# Mutating a nanobody against a TfoX domain protein

The target is a TfoX N-terminal domain-containing protein from a Bdellovibrionales bacterium.

Target sequence: MEHFLEPLMDHPSYFSKRMFGGLAIYYEDLMVLVLTETPGDREWRGTKYNFDLWNGVLICTDRDRQPGLHENFKGLVSHPVLGKWLYLPMSDSEFESTFTQLVGAIGTNSPLIGIVPGARSKKRQTKGRKKKSGRAQRR

Starting nanobody, numbered sequentially along the chain: QVQLQESGGGLVQAGGSLRLSCAASGSIGSIKRSGWYRQAPGKQREFVAISSTTSIEYAGSVKGRFTISRDNAKNTVYLQMNSLEPEDTAVYYCNVIRSRRDYWGQGTQVTVSA

The two are predicted to dock like this:
């Protein structure tokens, strides 16, 4: 599936790095995608899914931006394990078209895609330095 | 270190306008992305408007009413909010990404009365 990334590969800011379970893609100093190519696993914590959980494209984003991505791209799902990110399963009927569109959006520096690499797992601050309140389970 | 300070929030009647400002203290260098997010009571935080060097995205609920802009000489990001509705009531947060760092303001309250 790496050949879909060819439009980005000539840009000086493009690089990839092998991670456990996937290939992380970086563009403009942000981690934008993780490619996963391990078919067969469709279950998480007793729930079965109609797609492989680790055979497709993870879109690096956050919960705040997910609605914008759903408006712009069809076929994206919440990842059952990595819930902050969206996921395009390779089994999606429009996989190639949607992946090509995602790469195009990355190439034009879409602000809906990409996270700061290595950022600690802190909740985005609402006020003050720490977690709070209203309990949605945060922090 | 960079600190972000939001201002311009307040109470406004429906149909009115507000302009939010987010000033960065210190030298922030090249900003790669900047944006505004909001959180209403009891709701999940959502993006409102975000920009990169070449692209701007708005949440569907604010397109045509809100405009994000930036003044690089003043290190300030703006959100012009027109035709405000009660559903726009929220705490608005500024976000800036530069280099490999992600900065957030403390938020400013916007309240839109019917």
């Amino acid at each position: 599936m790496e050949h879909f990334l060819e439009p980005l590969m000539d840009h000086p800011s493009y690089f990839s790095k092998r991670m456990f379970g996937g290939l992380a893609i970086y563009y403009e100093d942000l981690m934008v995608l993780v490619l996963t190519e391990t078919p067969g696993d469709r279950e998480w914590r007793g729930t079965k899914y109609n797609f492989d959980l680790w055979n497709g494209v993870l879109i690096c984003t956050d919960r705040d931006r997910q609605p914008g991505l759903h408006e712009n791209f069809k076929g994206l799902v919440s990842h059952p394990v990595l819930g902050k990110w969206l996921y395009l399963p390779m089994s999606d009927s429009e996989f190639e078209s949607t992946f090509t569109q995602l790469v195009g959006a990355i190439g034009t520096n879409s602000p809906l895609i990409g996270i700061v690499p290595g950022a600690r797992s802190k909740k985005r601050q609402t006020k003050g330095r720490k977690k709070k309140s209203g309990r949605a389970q945060r922090r | 270190q960079v600190q972000l300070q939001e201002s311009g929030g307040g109470l406004v009647q429906a149909g009115g306008s507000l302009r939010l400002s987010c000033a960065a203290s210190g030298s922030i260098g090249s900003i790669k992305r900047s944006g505004w997010y909001r959180q209403a009571p009891g709701k999940q935080r959502e993006f409102v408007a975000i920009s990169s060097t070449t692209s701007i995205e708005y949440a569907g609920s604010v397109k045509g009413r809100f405009t994000i802009s930036r003044d690089n000489a003043k290190n300030t990001v703006y959100l012009q909010m027109n035709s405000l509705e009660p559903e726009d009531t929220a705490v608005y947060y500024c976000n800036v990404i530069r280099s490999r760092r992600d900065y957030w303001g403390q938020g400013t309250q916007v309240t839109v009365s019917a």

All structures and outcomes here are computed predictions, and none is measured.

## Round 1: S52Q + R100L

Q: Binder Ser52, in CDR2, touches target Asn109 and hydrogen-bonds to its backbone. Binder Arg100, in CDR3, forms a salt bridge with target Asp29. How does S52Q + R100L fare?

A: The calculation strongly disfavors it, so the starting design remains the incumbent. Gln52 rests against target Asn109 and Pro111, and Leu100 against Asp29. Both polar links vanish without replacement at these positions, which may contribute.

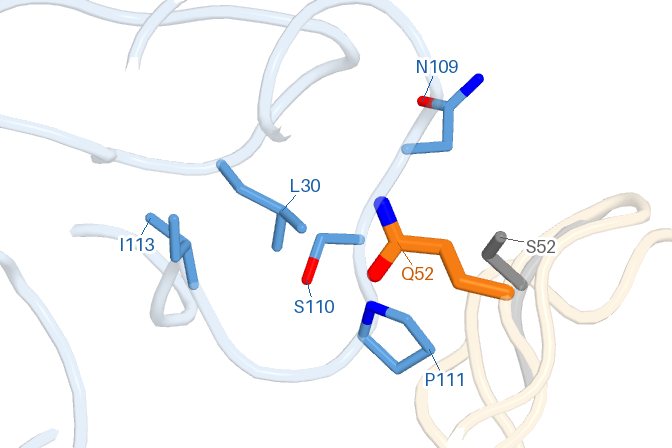
S52Q beside target Asn109, Ser110 and Pro111, with the old side chain gray, the new one orange and target residues blue. Dashes in these pictures mark polar contacts in a single prediction; the text counts only contacts that most of the models share.

## Round 2: T53S + R100L

Q: Binder Thr53, in CDR2, hydrogen-bonds to target Asn109, and Arg100 pairs with target Asp29. What does T53S + R100L do?

A: This variant is much less likely to bind, by the model. Ser53 keeps the hydrogen bond, but the nanobody shifts and Leu100 only grazes target Val116. These contacts do not readily explain so large a drop.

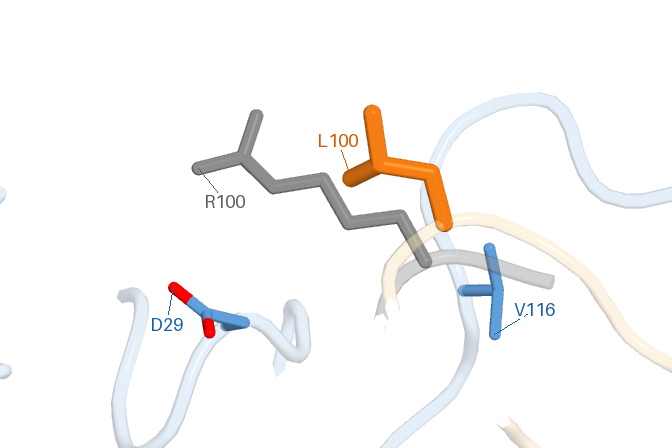
R100L with target Asp29 and Val116.

## Round 3: R33Y + S55N + R100G

Q: Binder Arg33, in CDR1, lies against target Leu30 and Pro111 and hydrogen-bonds to the backbone of Ser110, Pro111 and Ile113, despite sitting near the positive Arg65. Binder Ser55, in CDR2, bonds to the target's Thr108 backbone, and Arg100 pairs with its Asp29. What follows from R33Y + S55N + R100G?

A: It is heavily disfavored by the calculation, which finds no reliable placement. Tyrosine cannot reproduce arginine's spread of hydrogen-bond donors, one possible cause among the mutations.

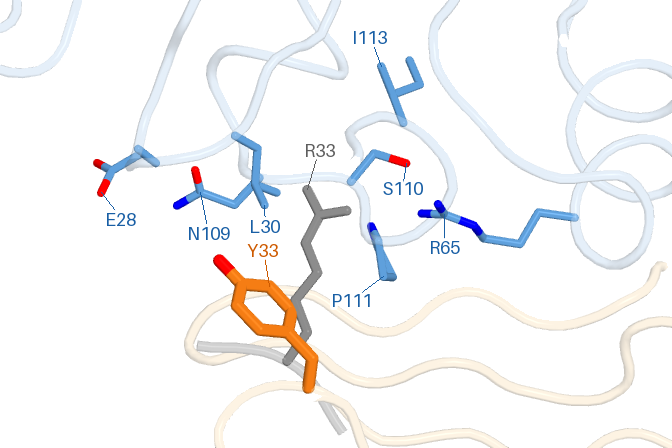
R33Y with target Arg65, Ser110, Pro111 and Ile113.

## Round 4: I50T + E57Y + N95T

Q: In CDR2, binder Ile50 and Glu57 both cover target Pro111 and Leu112, with Ile50 also meeting Arg65. Binder Asn95, in CDR3, has no lasting contact. Is I50T + E57Y + N95T favored?

A: No, by the model it is far less likely to bind, and its position is uncertain. Threonine may be too small and polar for this hydrophobic patch, or tyrosine too bulky.

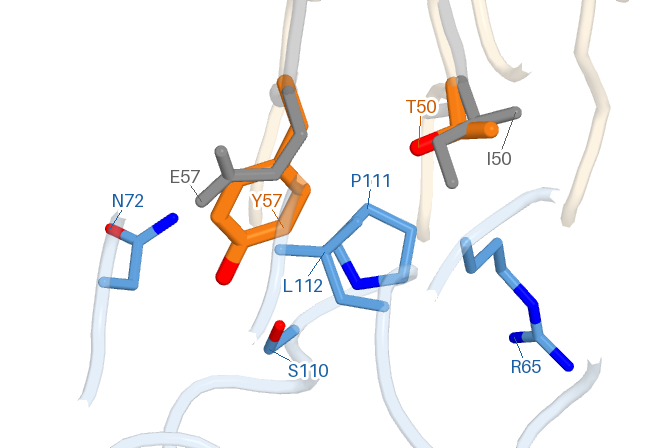
I50T + E57Y, overlaid on the incumbent's pose, with target Arg65, Pro111 and Leu112.

## Round 5: K32H + S52N

Q: Binder Lys32, in CDR1, forms a salt bridge with target Asp29, and Ser52 bonds to the target's Asn109 backbone. How does K32H + S52N compare?

A: The calculation disfavors it sharply and yields no trustworthy complex. Shorter and mostly neutral, histidine is probably a poor partner for an acidic loop, though Asn52 could also contribute.

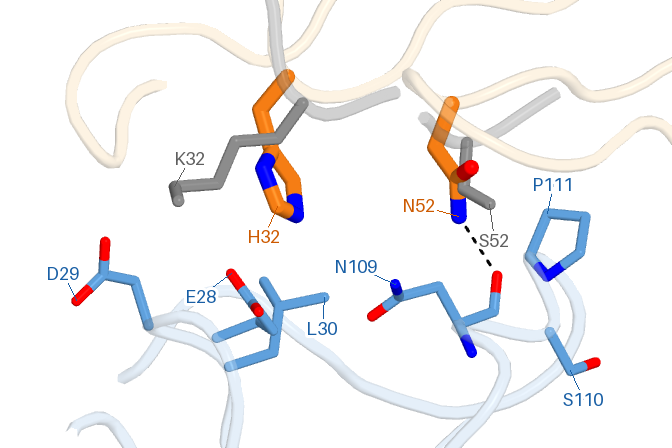
K32H + S52N with target Glu28, Asp29 and Asn109.

## Round 6: S52F + E57Y

Q: Binder Ser52 touches target Asn109, while Glu57 lies over target Pro111 and Leu112. What happens with the aromatic pair S52F + E57Y?

A: Binding becomes far less likely, by the model, and no dependable arrangement emerges. Two rings may crowd this loop, and phenylalanine has no side-chain group to bond with its backbone.

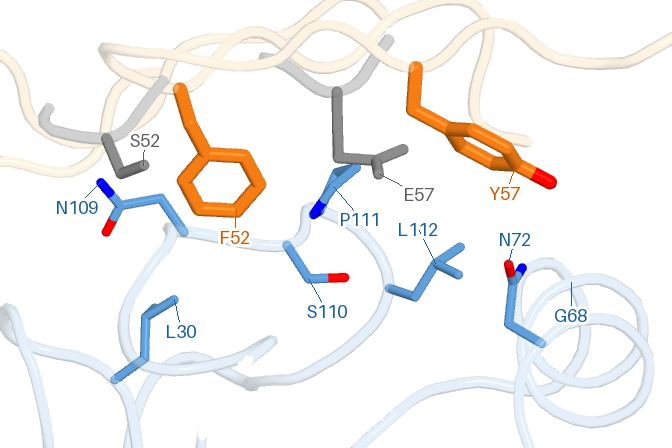
S52F + E57Y with target Asn109, Pro111 and Leu112.

## Round 7: R33T + S51A

Q: Binder Arg33 bonds to the target backbone at Ser110, Pro111 and Ile113, whereas Ser51, in CDR2, only brushes Pro111. How is R33T + S51A judged?

A: It is strongly disfavored by the calculation and cannot be placed with confidence. Threonine lacks arginine's reach, making it the likelier culprit, although it is not tested alone.

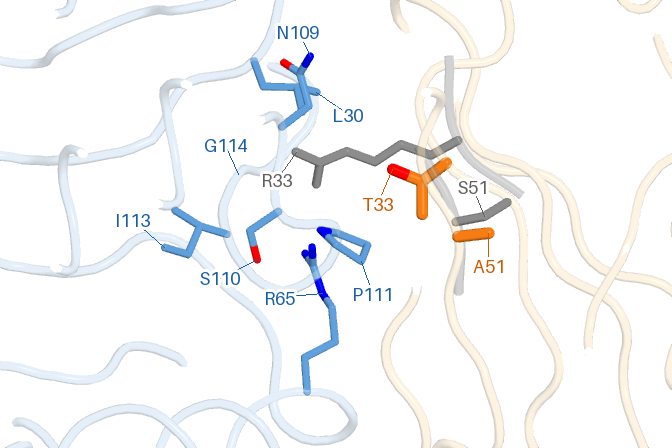
R33T + S51A with target Ser110, Pro111 and Ile113.

## Round 8: T53I + R100K

Q: Binder Thr53 hydrogen-bonds to target Asn109, and Arg100 pairs with target Asp29. What is the effect of T53I + R100K?

A: The variant is less likely to bind, by the model. Ile53 makes no stable contact, and Lys100 touches target Asp29 without a salt bridge. Binder Lys32 gains a bond to the target's Glu28 backbone, apparently too little to compensate.

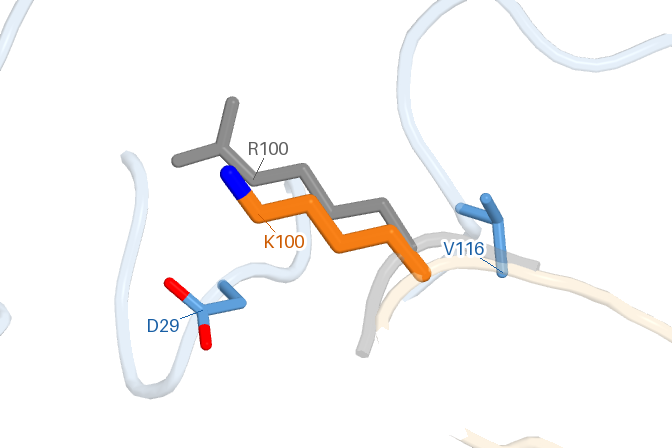
R100K with target Asp29 and Val116.

## Round 9: R33W + E57V

Q: Binder Arg33 bonds to the backbone of the target loop around Pro111, and Glu57 lies against the same loop. Does the calculation favor R33W + E57V?

A: It disfavors the pair by a wide margin, leaving the docking unresolved. Both mutations trade long, charged side chains for hydrophobic ones, which may suit this exposed backbone poorly.

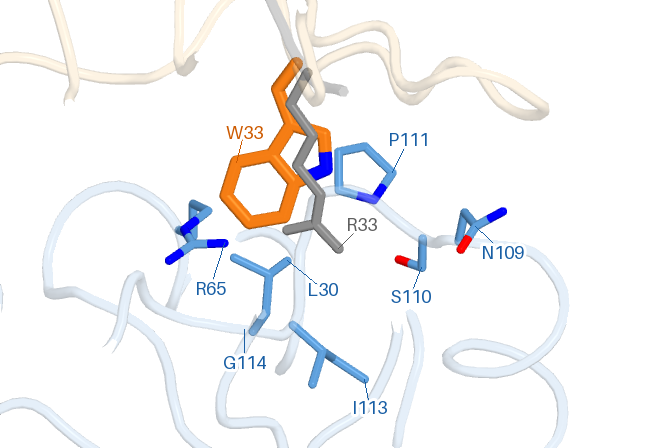
R33W with target Leu30, Ser110, Pro111 and Ile113.

## Round 10: S52D + I97S + R101P

Q: Binder Ser52 bonds to the target's Asn109 backbone. In CDR3, Ile97 rests on target Val116 and Arg101 skims it. What comes of S52D + I97S + R101P?

A: By the model, binding is much less likely, with no convincing placement. Aspartate may repel backbone carbonyls, serine offers little hydrophobic surface, and proline could reshape CDR3. Their effects cannot be separated.

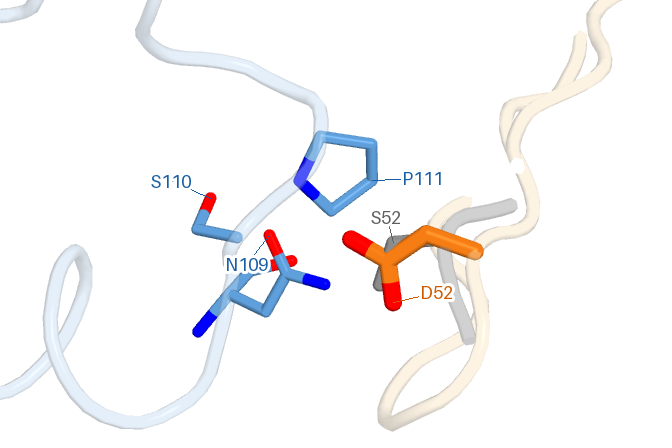
S52D, overlaid on the incumbent's pose, with target Asn109, Ser110 and Pro111.

## Round 11: S55T + E57H

Q: Binder Ser55 bonds to the target's Thr108 backbone, and Glu57 covers its Pro111 and Leu112. How does S55T + E57H do?

A: The calculation weighs heavily against it and settles on no clear complex. An extra methyl or a rigid ring may fit poorly here, but no contacts are available to decide.

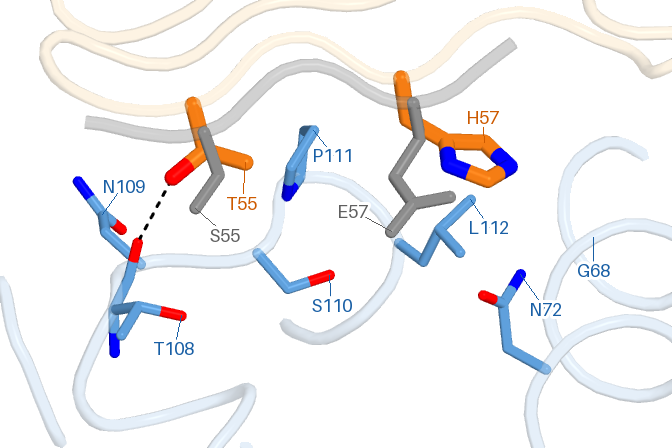
S55T + E57H with target Thr108, Pro111 and Leu112.

## Round 12: R100G + D102E

Q: Binder Arg100 pairs with target Asp29, and Asp102, also in CDR3, grazes target Val116. What does R100G + D102E bring?

A: It is favored by the calculation and becomes the incumbent. The nanobody shifts, and both new residues only brush target Val116. The contacts do not explain the gain, but the salt bridge is evidently dispensable in this setting.

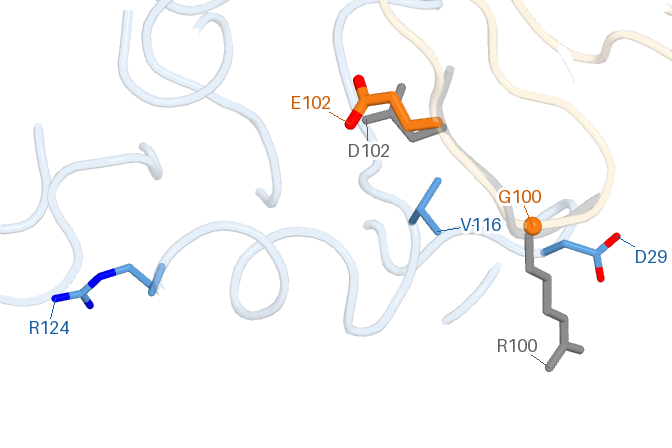
R100G + D102E with target Asp29, Val116 and Arg124.

## Round 13: S52Q + T53S + E102Y

Q: Binder Ser52 and Thr53 both hydrogen-bond to target Asn109, while Glu102 hardly reaches target Val116. How does S52Q + T53S + E102Y compare with the incumbent?

A: It is more likely to bind, by the model, and all three mutations carry forward. In a shifted pose, Gln52 bonds to the backbone of target Asn109 and Ser110 and meets Pro111, while Ser53 simply touches Asn109. Tyr102 lies against target Val116 and Ala119 and bonds to Val116's backbone. Binder Arg33 exchanges backbone bonds at target Ser110 and Pro111 for one at Gly114.

The added contacts at 52 and 102 plausibly drive the gain. S52Q and T53S each appeared earlier in disfavored variants, so context seems to matter.

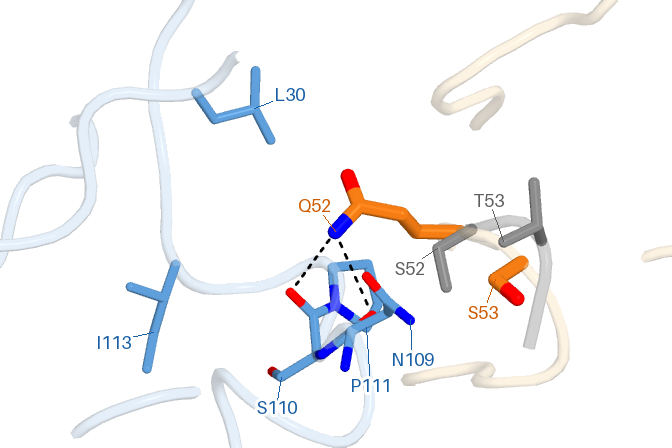
S52Q + T53S with target Asn109, Ser110 and Pro111.

## Round 14: I50R + S55A

Q: Binder Ile50 sits against target Arg65 and Pro111, and Ser55 bonds to the target's Thr108 backbone. What happens with I50R + S55A?

A: The pair is strongly disfavored by the calculation, with no reliable docking. Arg50 would probably face the like charge of target Arg65, and alanine removes a hydrogen-bonding hydroxyl.

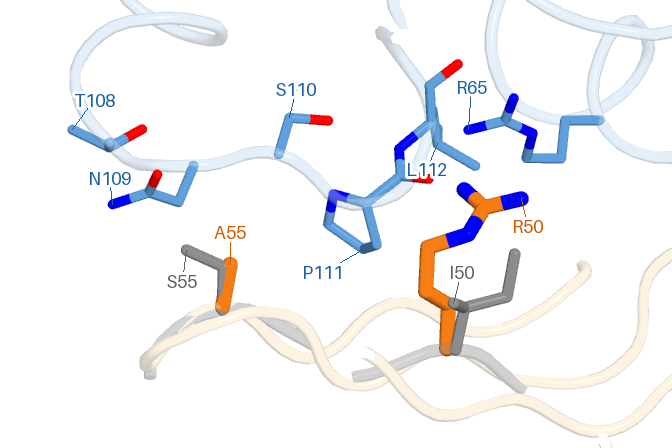
I50R + S55A, overlaid on the incumbent's pose, with target Arg65, Thr108 and Pro111.

## Round 15: Q52S + E57A + Y102D

Q: Binder Gln52 bonds to the backbone of target Asn109 and Ser110, and Tyr102 to that of Val116. Binder Glu57 now also hydrogen-bonds to target Asn72. How does Q52S + E57A + Y102D fare?

A: By the model, it is less likely to bind. The nanobody moves, and Ser52 retains only the bond to target Asn109. Ala57 still covers target Pro111 and Leu112 but loses Asn72, and Asp102 merely skims target Ser121. Binder Ser55 also releases target Thr108. These losses probably outweigh contacts regained by binder Lys32 and Arg33.

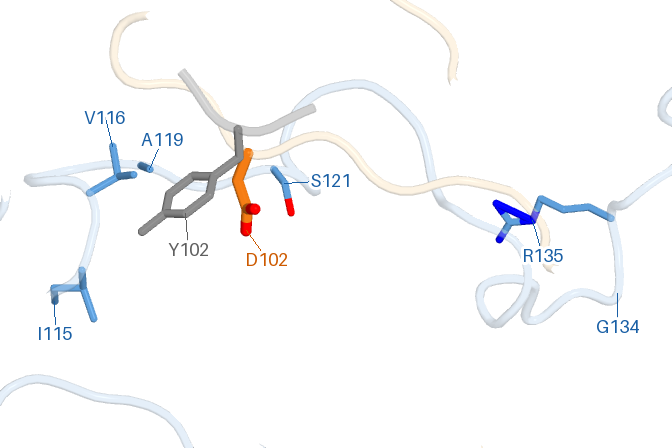
Y102D with target Val116, Ala119 and Ser121.

## Round 16: R98I + G100L

Q: In CDR3, binder Arg98 has no persistent contact, and Gly100 only brushes target Val116. What does R98I + G100L do?

A: The calculation favors it, making it the new incumbent. Ile98 makes no lasting contact either, but Leu100 lies against target Arg120, and binder Lys32 now rests on target Glu28 and Leu30. Leucine may suit arginine's hydrocarbon stem in this pose, which it did not reach in rounds 1 and 2. Ile98 could also help indirectly.

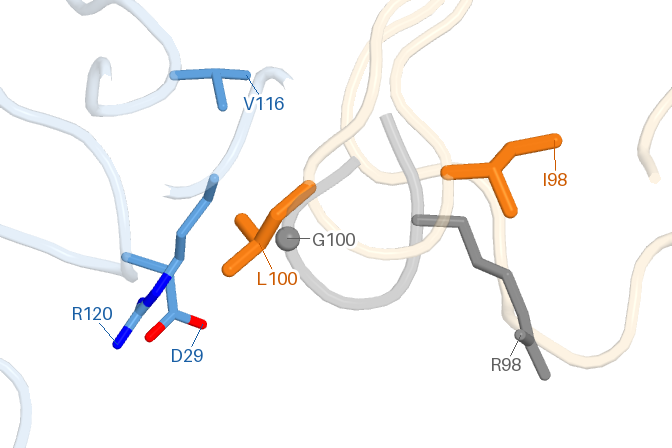
R98I + G100L with target Asp29, Val116 and Arg120.

## Round 17: R33Y + S51K + Q52F

Q: Binder Arg33 bonds to the target's Gly114 backbone near its Arg65. Binder Ser51 grazes target Pro111, and Gln52 bonds to the backbone of target Asn109 and Ser110. What is the verdict on R33Y + S51K + Q52F?

A: It is far less likely to bind, by the model, so the incumbent stays. In an altered pose, Tyr33 bonds to target Arg65 and the Pro111 backbone, Lys51 finds no steady partner, and Phe52 touches target Leu30, Asn109 and Pro111. Relieving the like-charge pairing and adding hydrophobic surface apparently cannot offset the lost backbone bonds.

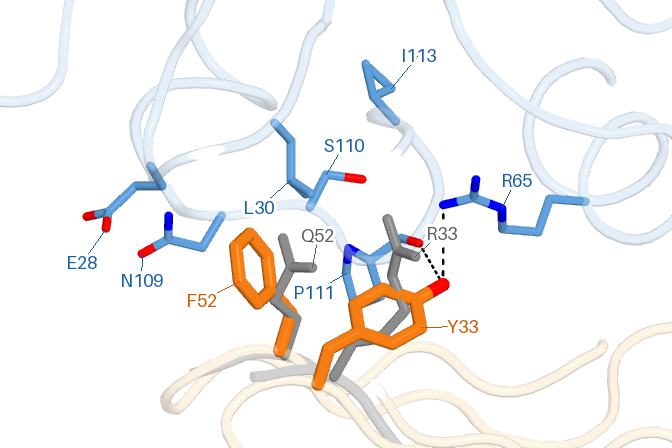
R33Y + Q52F with target Leu30, Arg65, Asn109 and Pro111.

## The final design

The best design comes from round 16 and differs from the start by S52Q + T53S + R98I + R100L + D102Y. By the model, it is far more likely to bind than the starting nanobody, and its interface is predicted with confidence.

Final sequence: QVQLQESGGGLVQAGGSLRLSCAASGSIGSIKRSGWYRQAPGKQREFVAISQSTSIEYAGSVKGRFTISRDNAKNTVYLQMNSLEPEDTAVYYCNVIISLRYYWGQGTQVTVSA

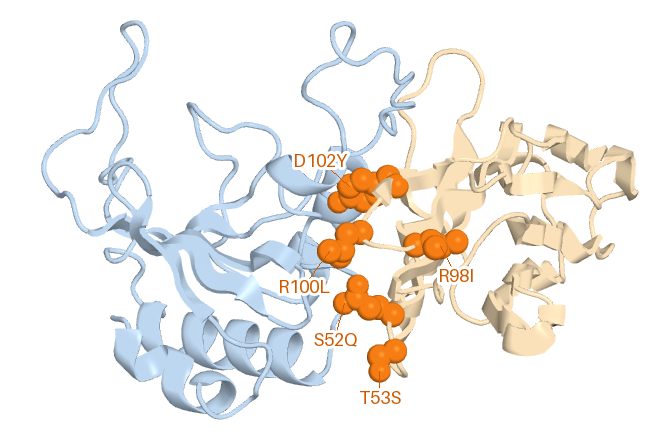
The whole final complex, with the target pale blue, the binder pale orange and side chains that differ from the start as orange spheres.

## What this target wants

The predictions favor hydrogen-bond donors facing the target backbone from Thr108 to Gly114, supplied by binder Arg33, Gln52 and Ser55, with a small Ser53 alongside. They favor hydrophobic Ile50 over target Pro111, Glu57 reaching target Asn72, and positive Lys32 beside target Glu28 and Asp29.

In CDR3, the predictions favor hydrophobic or aromatic side chains, with Ile97 and Tyr102 on target Val116 and Leu100 on target Arg120. Binder framework residues Tyr37, Arg45 and Phe47 hold target Asp64 in both the first and final designs, though no round mutates them.

The calculation disfavors variants that replace binder Arg33, Ile50, Ser55 or Glu57, or that put phenylalanine at 52. Because every round combines mutations, these preferences are inferences, and a residue's predicted value can change with its neighbors and the pose.